# Nanobody mutations against a bacterial DUF4926 protein

The surface covered by the nanobody, on a bacterial DUF4926 domain-containing protein, was mostly loop, with a little helix and strand, and mixed hydrophobic side chains with charged ones. All structures and binding effects described here were computed, and none was measured.

Target sequence: MSYPKVYADFHNADLKGRLRLNCVGTMEDLSRLHIKLSDGQPLTLYSEELEVDGVVQYSDEESLWVALIDWDAIREVEEAVTYLHA

Starting nanobody: QVQLVESGGGLVQAGGSLRLSCAASGSISSFKVLGWYRQAPGKERELVAAIPYRDITIYADSVKGRFTISRDNAKNTVYLQMNSLKPEDTAVYYCNFNKNYILPLTTDEDNYWGKGTPVTVSS

Folding the sequences together gives this model.
Amino acid sequence: MSYPKVYADFHNADLKGRLRLNCVGTMEDLSRLHIKLSDGQPLTLYSEELEVDGVVQYSDEESLWVALIDWDAIREVEEAVTYLHA
Amino acid sequence: QVQLVESGGGLVQAGGSLRLSCAASGSISSFKVLGWYRQAPGKERELVAAIPYRDITIYADSVKGRFTISRDNAKNTVYLQMNSLKPEDTAVYYCNFNKNYILPLTTDEDNYWGKGTPVTVSS
């Protein structure tokens, strides 16, 4: 089973490389999916063609939620190859 | 082993610009994270800017909009363009190339550090 997919801006990372979960698109996805963030919660973070799995943490330094990711594990999701059956 | 050599530091007036370079003795494309750190007297070394993935860049809040990190894989070099310099940017600047992005901000294993290039910004 896949993790819930939530938008994140990959340039919006803290100095430890964790993605801040405070963008408008992030808040919209959390609301739509009825997700309440908690420590250790797995999510899939996406932006445009990029995806990566991450683990939610609370950043005491900034008083906001972040996702710890492995930057080596970022994958590019390519849409749609149309297959035709003759 | 990879050696890193910083250059471009020096004395500059506030409002001025410097371009730091970090030349590697080998290919930089084998490293996962390319970054610049700085250490002011009496302070801990802090991350200034990094390239953790392709063209994605991250910056300390204190330098956003003024500093730009970039790289040239053909020259095995990473740059830090520093504009609108302020006295609080005074520090020794270090480049760091990391084979792994395992831990936030720290690890001495699989890290390569330059010797540092001092930057002094006078008022």

Residues are numbered sequentially along each chain, without an antibody numbering scheme. At the start, the binder's CDR2 lay across target F10, H11, L50, W71, I74 and E76, while CDR1 reached D72, CDR3 touched K16, G17 and W71, and the framework met L15. Each variant was built on the incumbent, the best design so far, and compared with it. All mutations were in the binder.

## P52->I and I102->N

The P52->I, I102->N variant was predicted to gain affinity, and it became the incumbent. In CDR2, isoleucine packed against target W71 as proline had, and neighbouring binder Y53 gained a hydrogen bond to target E76. CDR3 position 102 made no lasting contact either way. Replacing the rigid proline may have let CDR2 settle, though neither mutation was tested alone.

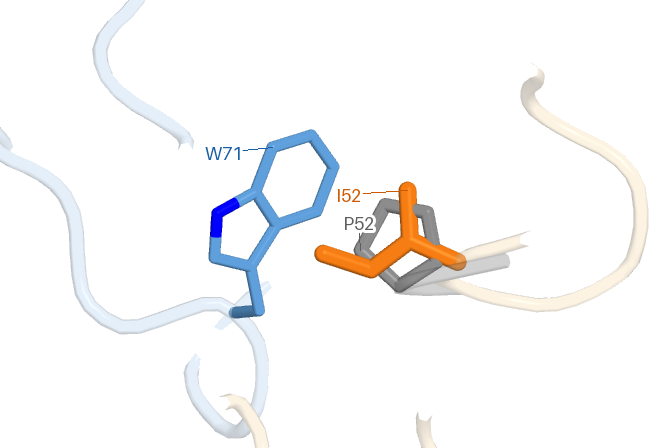
P52->I beside target W71, with the old side chain gray, the new one orange and the target blue. The close-ups each come from a single predicted structure, whose polar contacts are dashed; a bond that most other predictions lack is treated as absent in the text.

## N100->T and L105->I

N100->T with L105->I was expected to leave affinity about the same, and the incumbent stayed. Neither CDR3 position held a steady target contact before or after, which probably explained the tolerance.

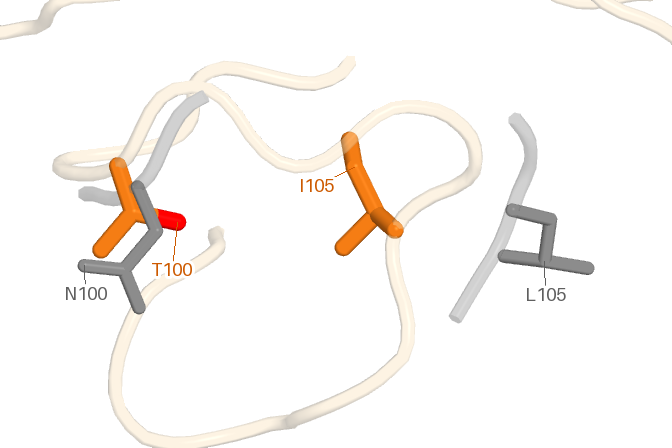
N100->T and L105->I, with no target residue near enough to draw.

## I56->H and L103->S

The predicted consequence of I56->H with L103->S was greatly weakened binding, with no reliable pose. Binder I56 in CDR2 had nestled against target F10, H11 and W71, and L103 in CDR3 against target K16. Both replacements were more polar, so lost hydrophobic packing was a plausible cause.

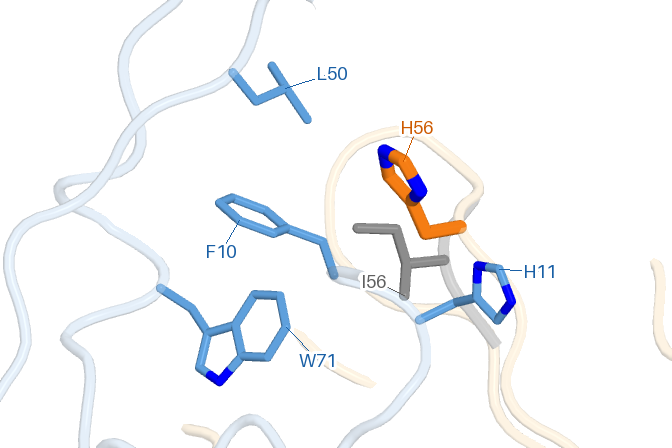
I56->H among target F10, H11, L50 and W71.

## D55->I and Y101->F

The D55->I, Y101->F variant was predicted to lose much of its affinity and could not be placed confidently. Binder D55 in CDR2 had only grazed target H11, whereas Y101 in CDR3 had rested on target W71 and D72. Phenylalanine kept the ring but lacked the hydroxyl, which may have mattered beside an aspartate. Losing the charge at 55 could also have been responsible.

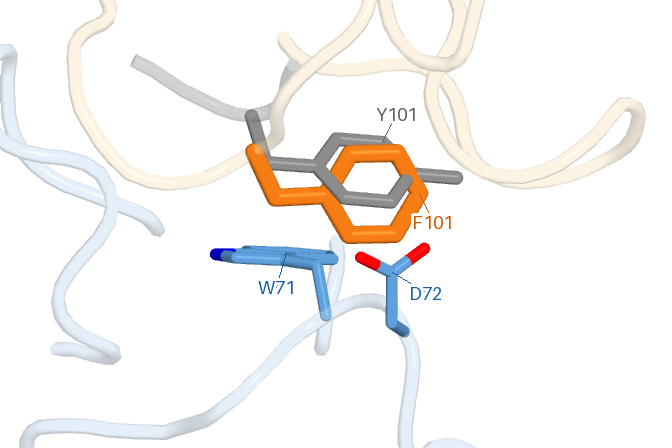
Y101->F beside target W71 and D72.

## K32->E and R54->S

K32->E with R54->S was expected to lower affinity sharply, and no dependable complex emerged. Binder K32 in CDR1 and R54 in CDR2 had formed salt bridges with target D72 and E76, respectively. The mutations removed both positive charges and introduced a negative one, a likely mismatch for this acidic edge.

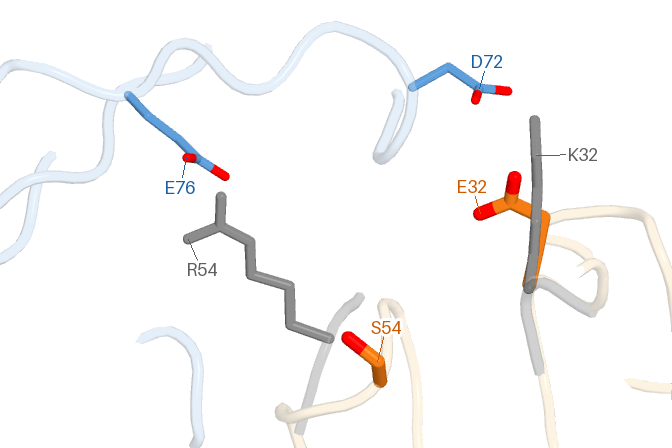
K32->E and R54->S overlaid on the incumbent's pose, near target D72 and E76.

## K32->R and R54->Q

The modelled consequence of K32->R with R54->Q was weakened binding. Arginine at binder position 32 preserved the salt bridge to target D72, but neutral glutamine at 54 only brushed target E76. The missing charge pair was the likelier cause.

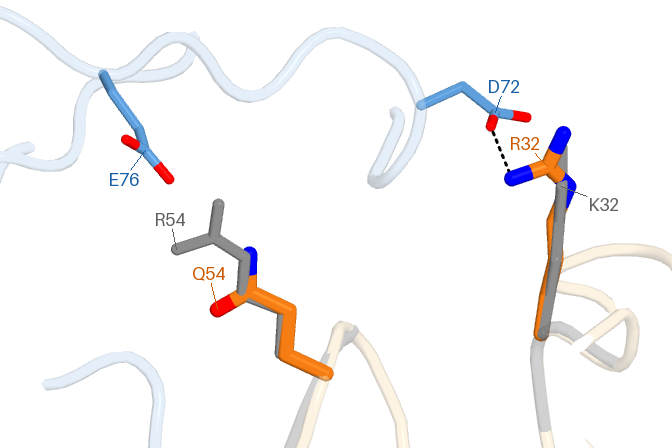
K32->R and R54->Q with target D72 and E76.

## Y59->L and Y101->Q

The Y59->L, Y101->Q variant was predicted to lose affinity. CDR2 position 59 remained at the fringe of target L15, and glutamine at 101 still lay against target W71 and D72. Binder K32 and L103 even added packing on target D72 and G17, respectively. The contacts did not explain the decline, although glutamine offered less flat surface than tyrosine.

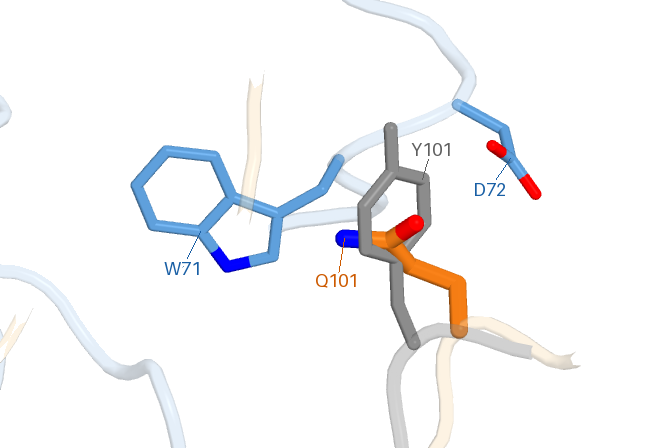
Y101->Q against target W71 and D72.

## Y53->R and P104->L

Y53->R with P104->L was expected to lower affinity. Binder Y53 had covered target L50, W71 and I74 and hydrogen-bonded to E76, but arginine kept only the I74 contact. In CDR3, leucine at 104 met target L15 where proline had met K16, and binder L103 also lost K16. A flexible, charged chain probably suited the hydrophobic patch less well than a ring.

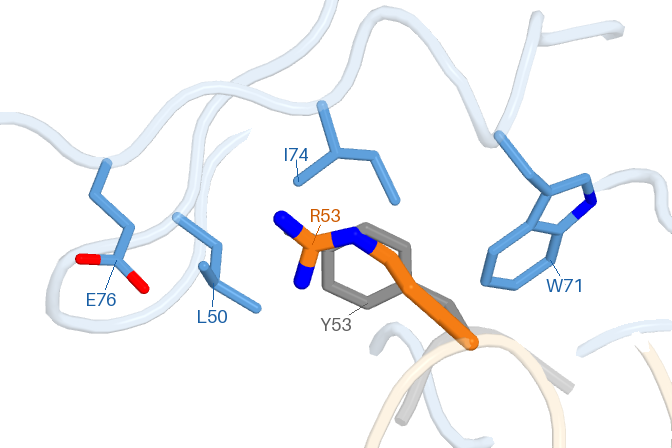
Y53->R near target L50, W71, I74 and E76.

## P104->N and L105->V

The computed consequence of P104->N with L105->V was strengthened binding, making this variant the incumbent. Asparagine gave up proline's packing on target K16, and position 105 still had no steady partner. The contacts offered no reason for the gain, though removing proline may have relaxed CDR3.

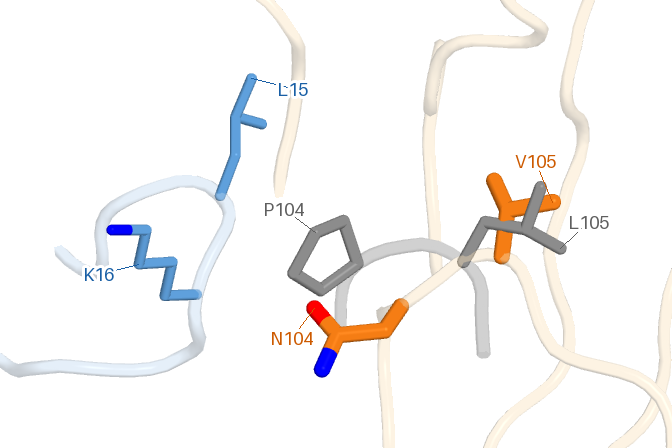
P104->N and L105->V near target L15 and K16.

## I56->L and Y101->R

The I56->L, Y101->R variant was predicted to suffer a large loss of affinity, and its pose was uncertain. Both original residues had touched target W71, with binder I56 also meeting F10 and H11, and Y101 meeting D72. Arginine might have paired with that aspartate, but the two mutations together probably spoiled the fit around the tryptophan.

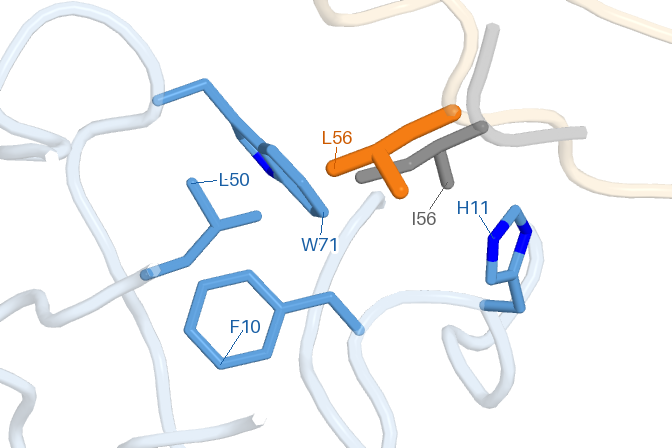
I56->L with target F10, H11, L50 and W71.

## Y53->Q and Y101->E

Y53->Q with Y101->E was expected to reduce affinity severely and gave no trustworthy pose. The pair removed both binder tyrosines from around target W71, and glutamate brought a negative charge to the position facing target D72. Lost aromatic packing and repulsion could each have contributed.

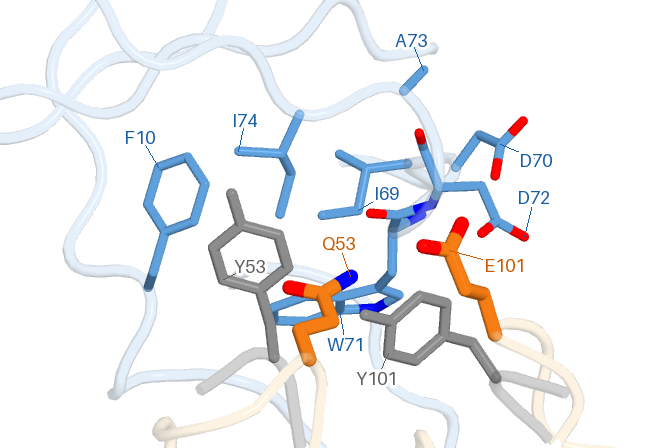
Y53->Q and Y101->E overlaid on the incumbent's pose, with target F10 and I69 through I74.

## I58->L and Y101->I

The predicted consequence of I58->L with Y101->I was much weaker binding. Leucine at CDR2 position 58 kept the contact with target A13 and added H11, while isoleucine at 101 held target W71 but no longer reached D72. Binder Y53 lost its hydrogen bond to target E76, and framework A60 left target L15. Hydrophobicity alone at 101 seemed insufficient, although position 58 could have shared the blame.

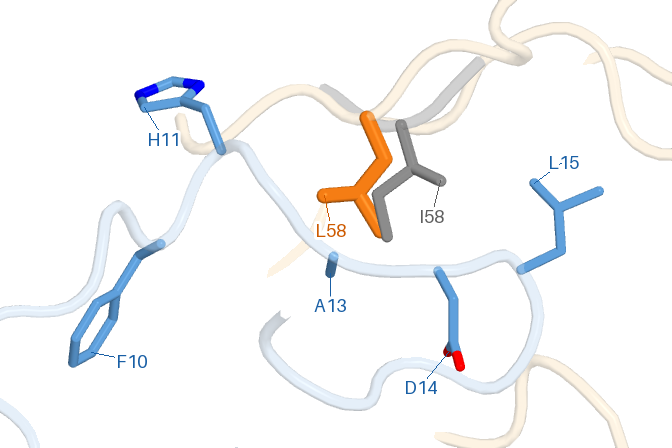
I58->L beside target F10, H11, A13, D14 and L15.

## Y53->L and Y101->I

The Y53->L, Y101->I variant was predicted to lose affinity heavily, with no convincing placement. The binder tyrosines had spanned target L50, W71, D72 and I74, with a hydrogen bond to E76. Their replacements were hydrophobic but smaller, suggesting that the surface needed broad rings, polar groups or both.

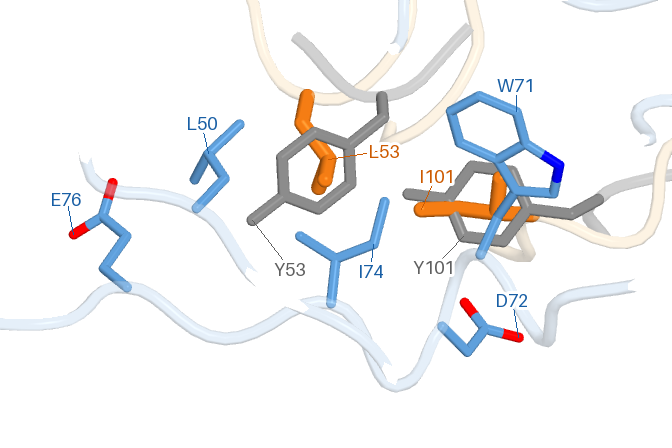
Y53->L and Y101->I with target L50, W71, D72, I74 and E76.

## R54->T and Y59->F

R54->T with Y59->F was expected to lower affinity. In this incumbent, binder R54 formed salt bridges with target E49 and E76, whereas the short, neutral threonine made no lasting contact. Position 59 still skimmed target L15, and binder A60 lost its packing there. The missing arginine was again the likelier cause.

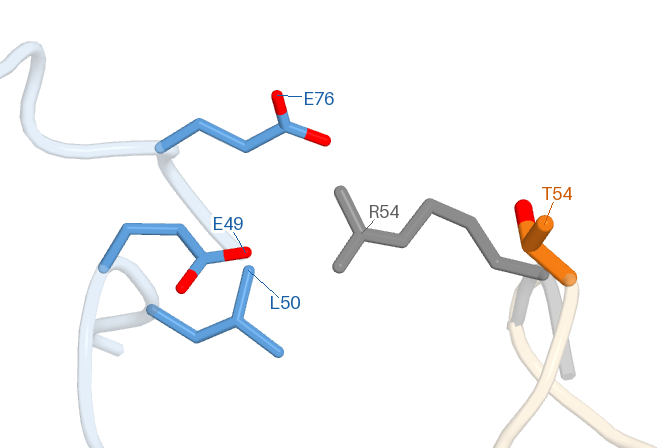
R54->T near target E49, L50 and E76.

## Y53->W and N104->E

The modelled consequence of Y53->W with N104->E was strengthened binding, and the variant became the incumbent. Tryptophan kept the packing on target L50, W71 and I74, exchanging the hydrogen bond to E76 for one to the backbone of W71. Where asparagine had found no steady partner, glutamate formed a salt bridge with target K16 and packed on L15.

The backbones of binder L103 and E104 both hydrogen-bonded to that of target L15, and binder Y101 gained a hydrogen bond to target D72. In the framework, A60 left target L15, while D61 and K64 no longer sat near the like charges of target E62 and R20. Either mutation could have driven the gain.

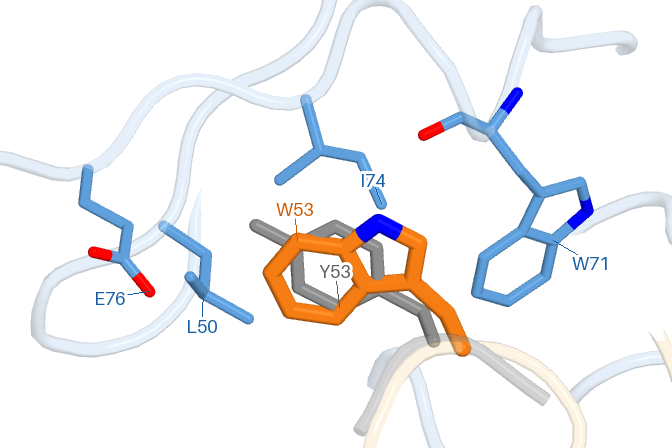
Y53->W with target L50, W71, I74 and E76.

## R54->W and I56->L

The R54->W, I56->L variant was predicted to lose affinity. Tryptophan gave up the salt bridge to target E76 without finding another partner, while leucine retained the packing on target F10, H11 and W71. This pointed toward the lost charge, and suggested that leucine at 56 need not by itself prevent docking.

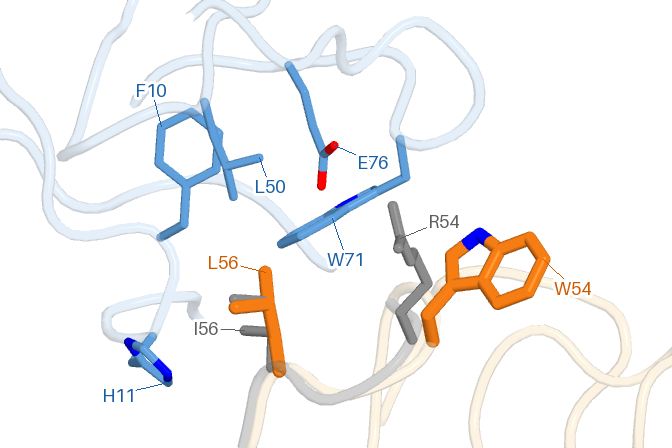
R54->W and I56->L with target F10, H11, L50, W71 and E76.

## T57->K and Y101->E

T57->K with Y101->E was expected to cut affinity drastically, leaving the pose unresolved. Binder T57 in CDR2 had made a backbone hydrogen bond to target H11, which lysine could in principle have kept. Glutamate removed the ring and hydroxyl that had engaged target W71 and D72 and risked repelling the latter, making it the stronger suspect.

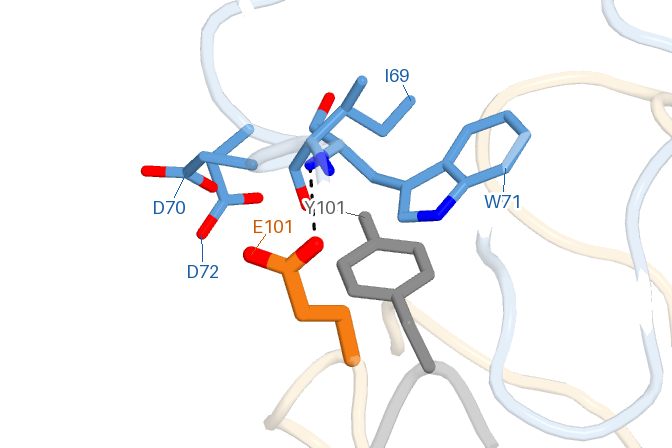
Y101->E near target I69, D70, W71 and D72.

## The resulting design and the target's preferences

The best design carried P52->I, Y53->W, I102->N, P104->E and L105->V. It was predicted to bind far better than the starting nanobody, with a confidently modelled interface.

Final nanobody: QVQLVESGGGLVQAGGSLRLSCAASGSISSFKVLGWYRQAPGKERELVAAIIWRDITIYADSVKGRFTISRDNAKNTVYLQMNSLKPEDTAVYYCNFNKNYNLEVTTDEDNYWGKGTPVTVSS

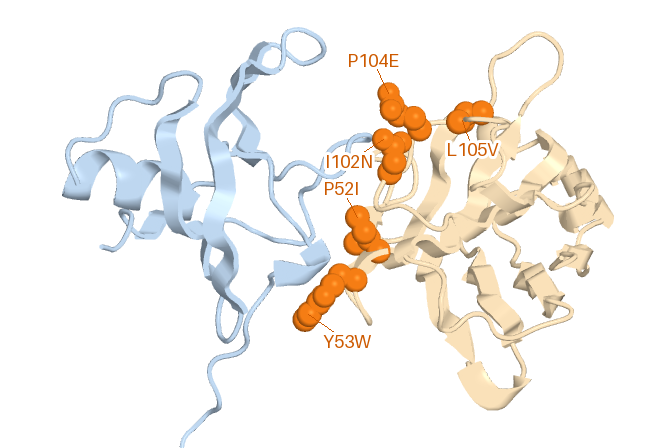
The whole final complex, with the target pale blue, the binder pale orange and the side chains that differ from the start as orange spheres.

The predictions favored surrounding target W71 with hydrophobic binder residues: isoleucines at 52 and 56, a large aromatic at 53 that also covered L50 and I74, and tyrosine at 101 to reach D72. They favored positive side chains at binder 32 and 54, opposite target D72 and E76. Along the target's loop, the best model placed binder T57 at H11, I58 at A13, L47 and L103 on L15, and an acidic residue at 104 beside K16.

Every variant that replaced binder Y101, removed the charge at 54 or put a non-aromatic residue at 53 was predicted to bind more weakly. Because mutations always came in pairs, these recurring patterns were firmer guides to what to avoid than any single result.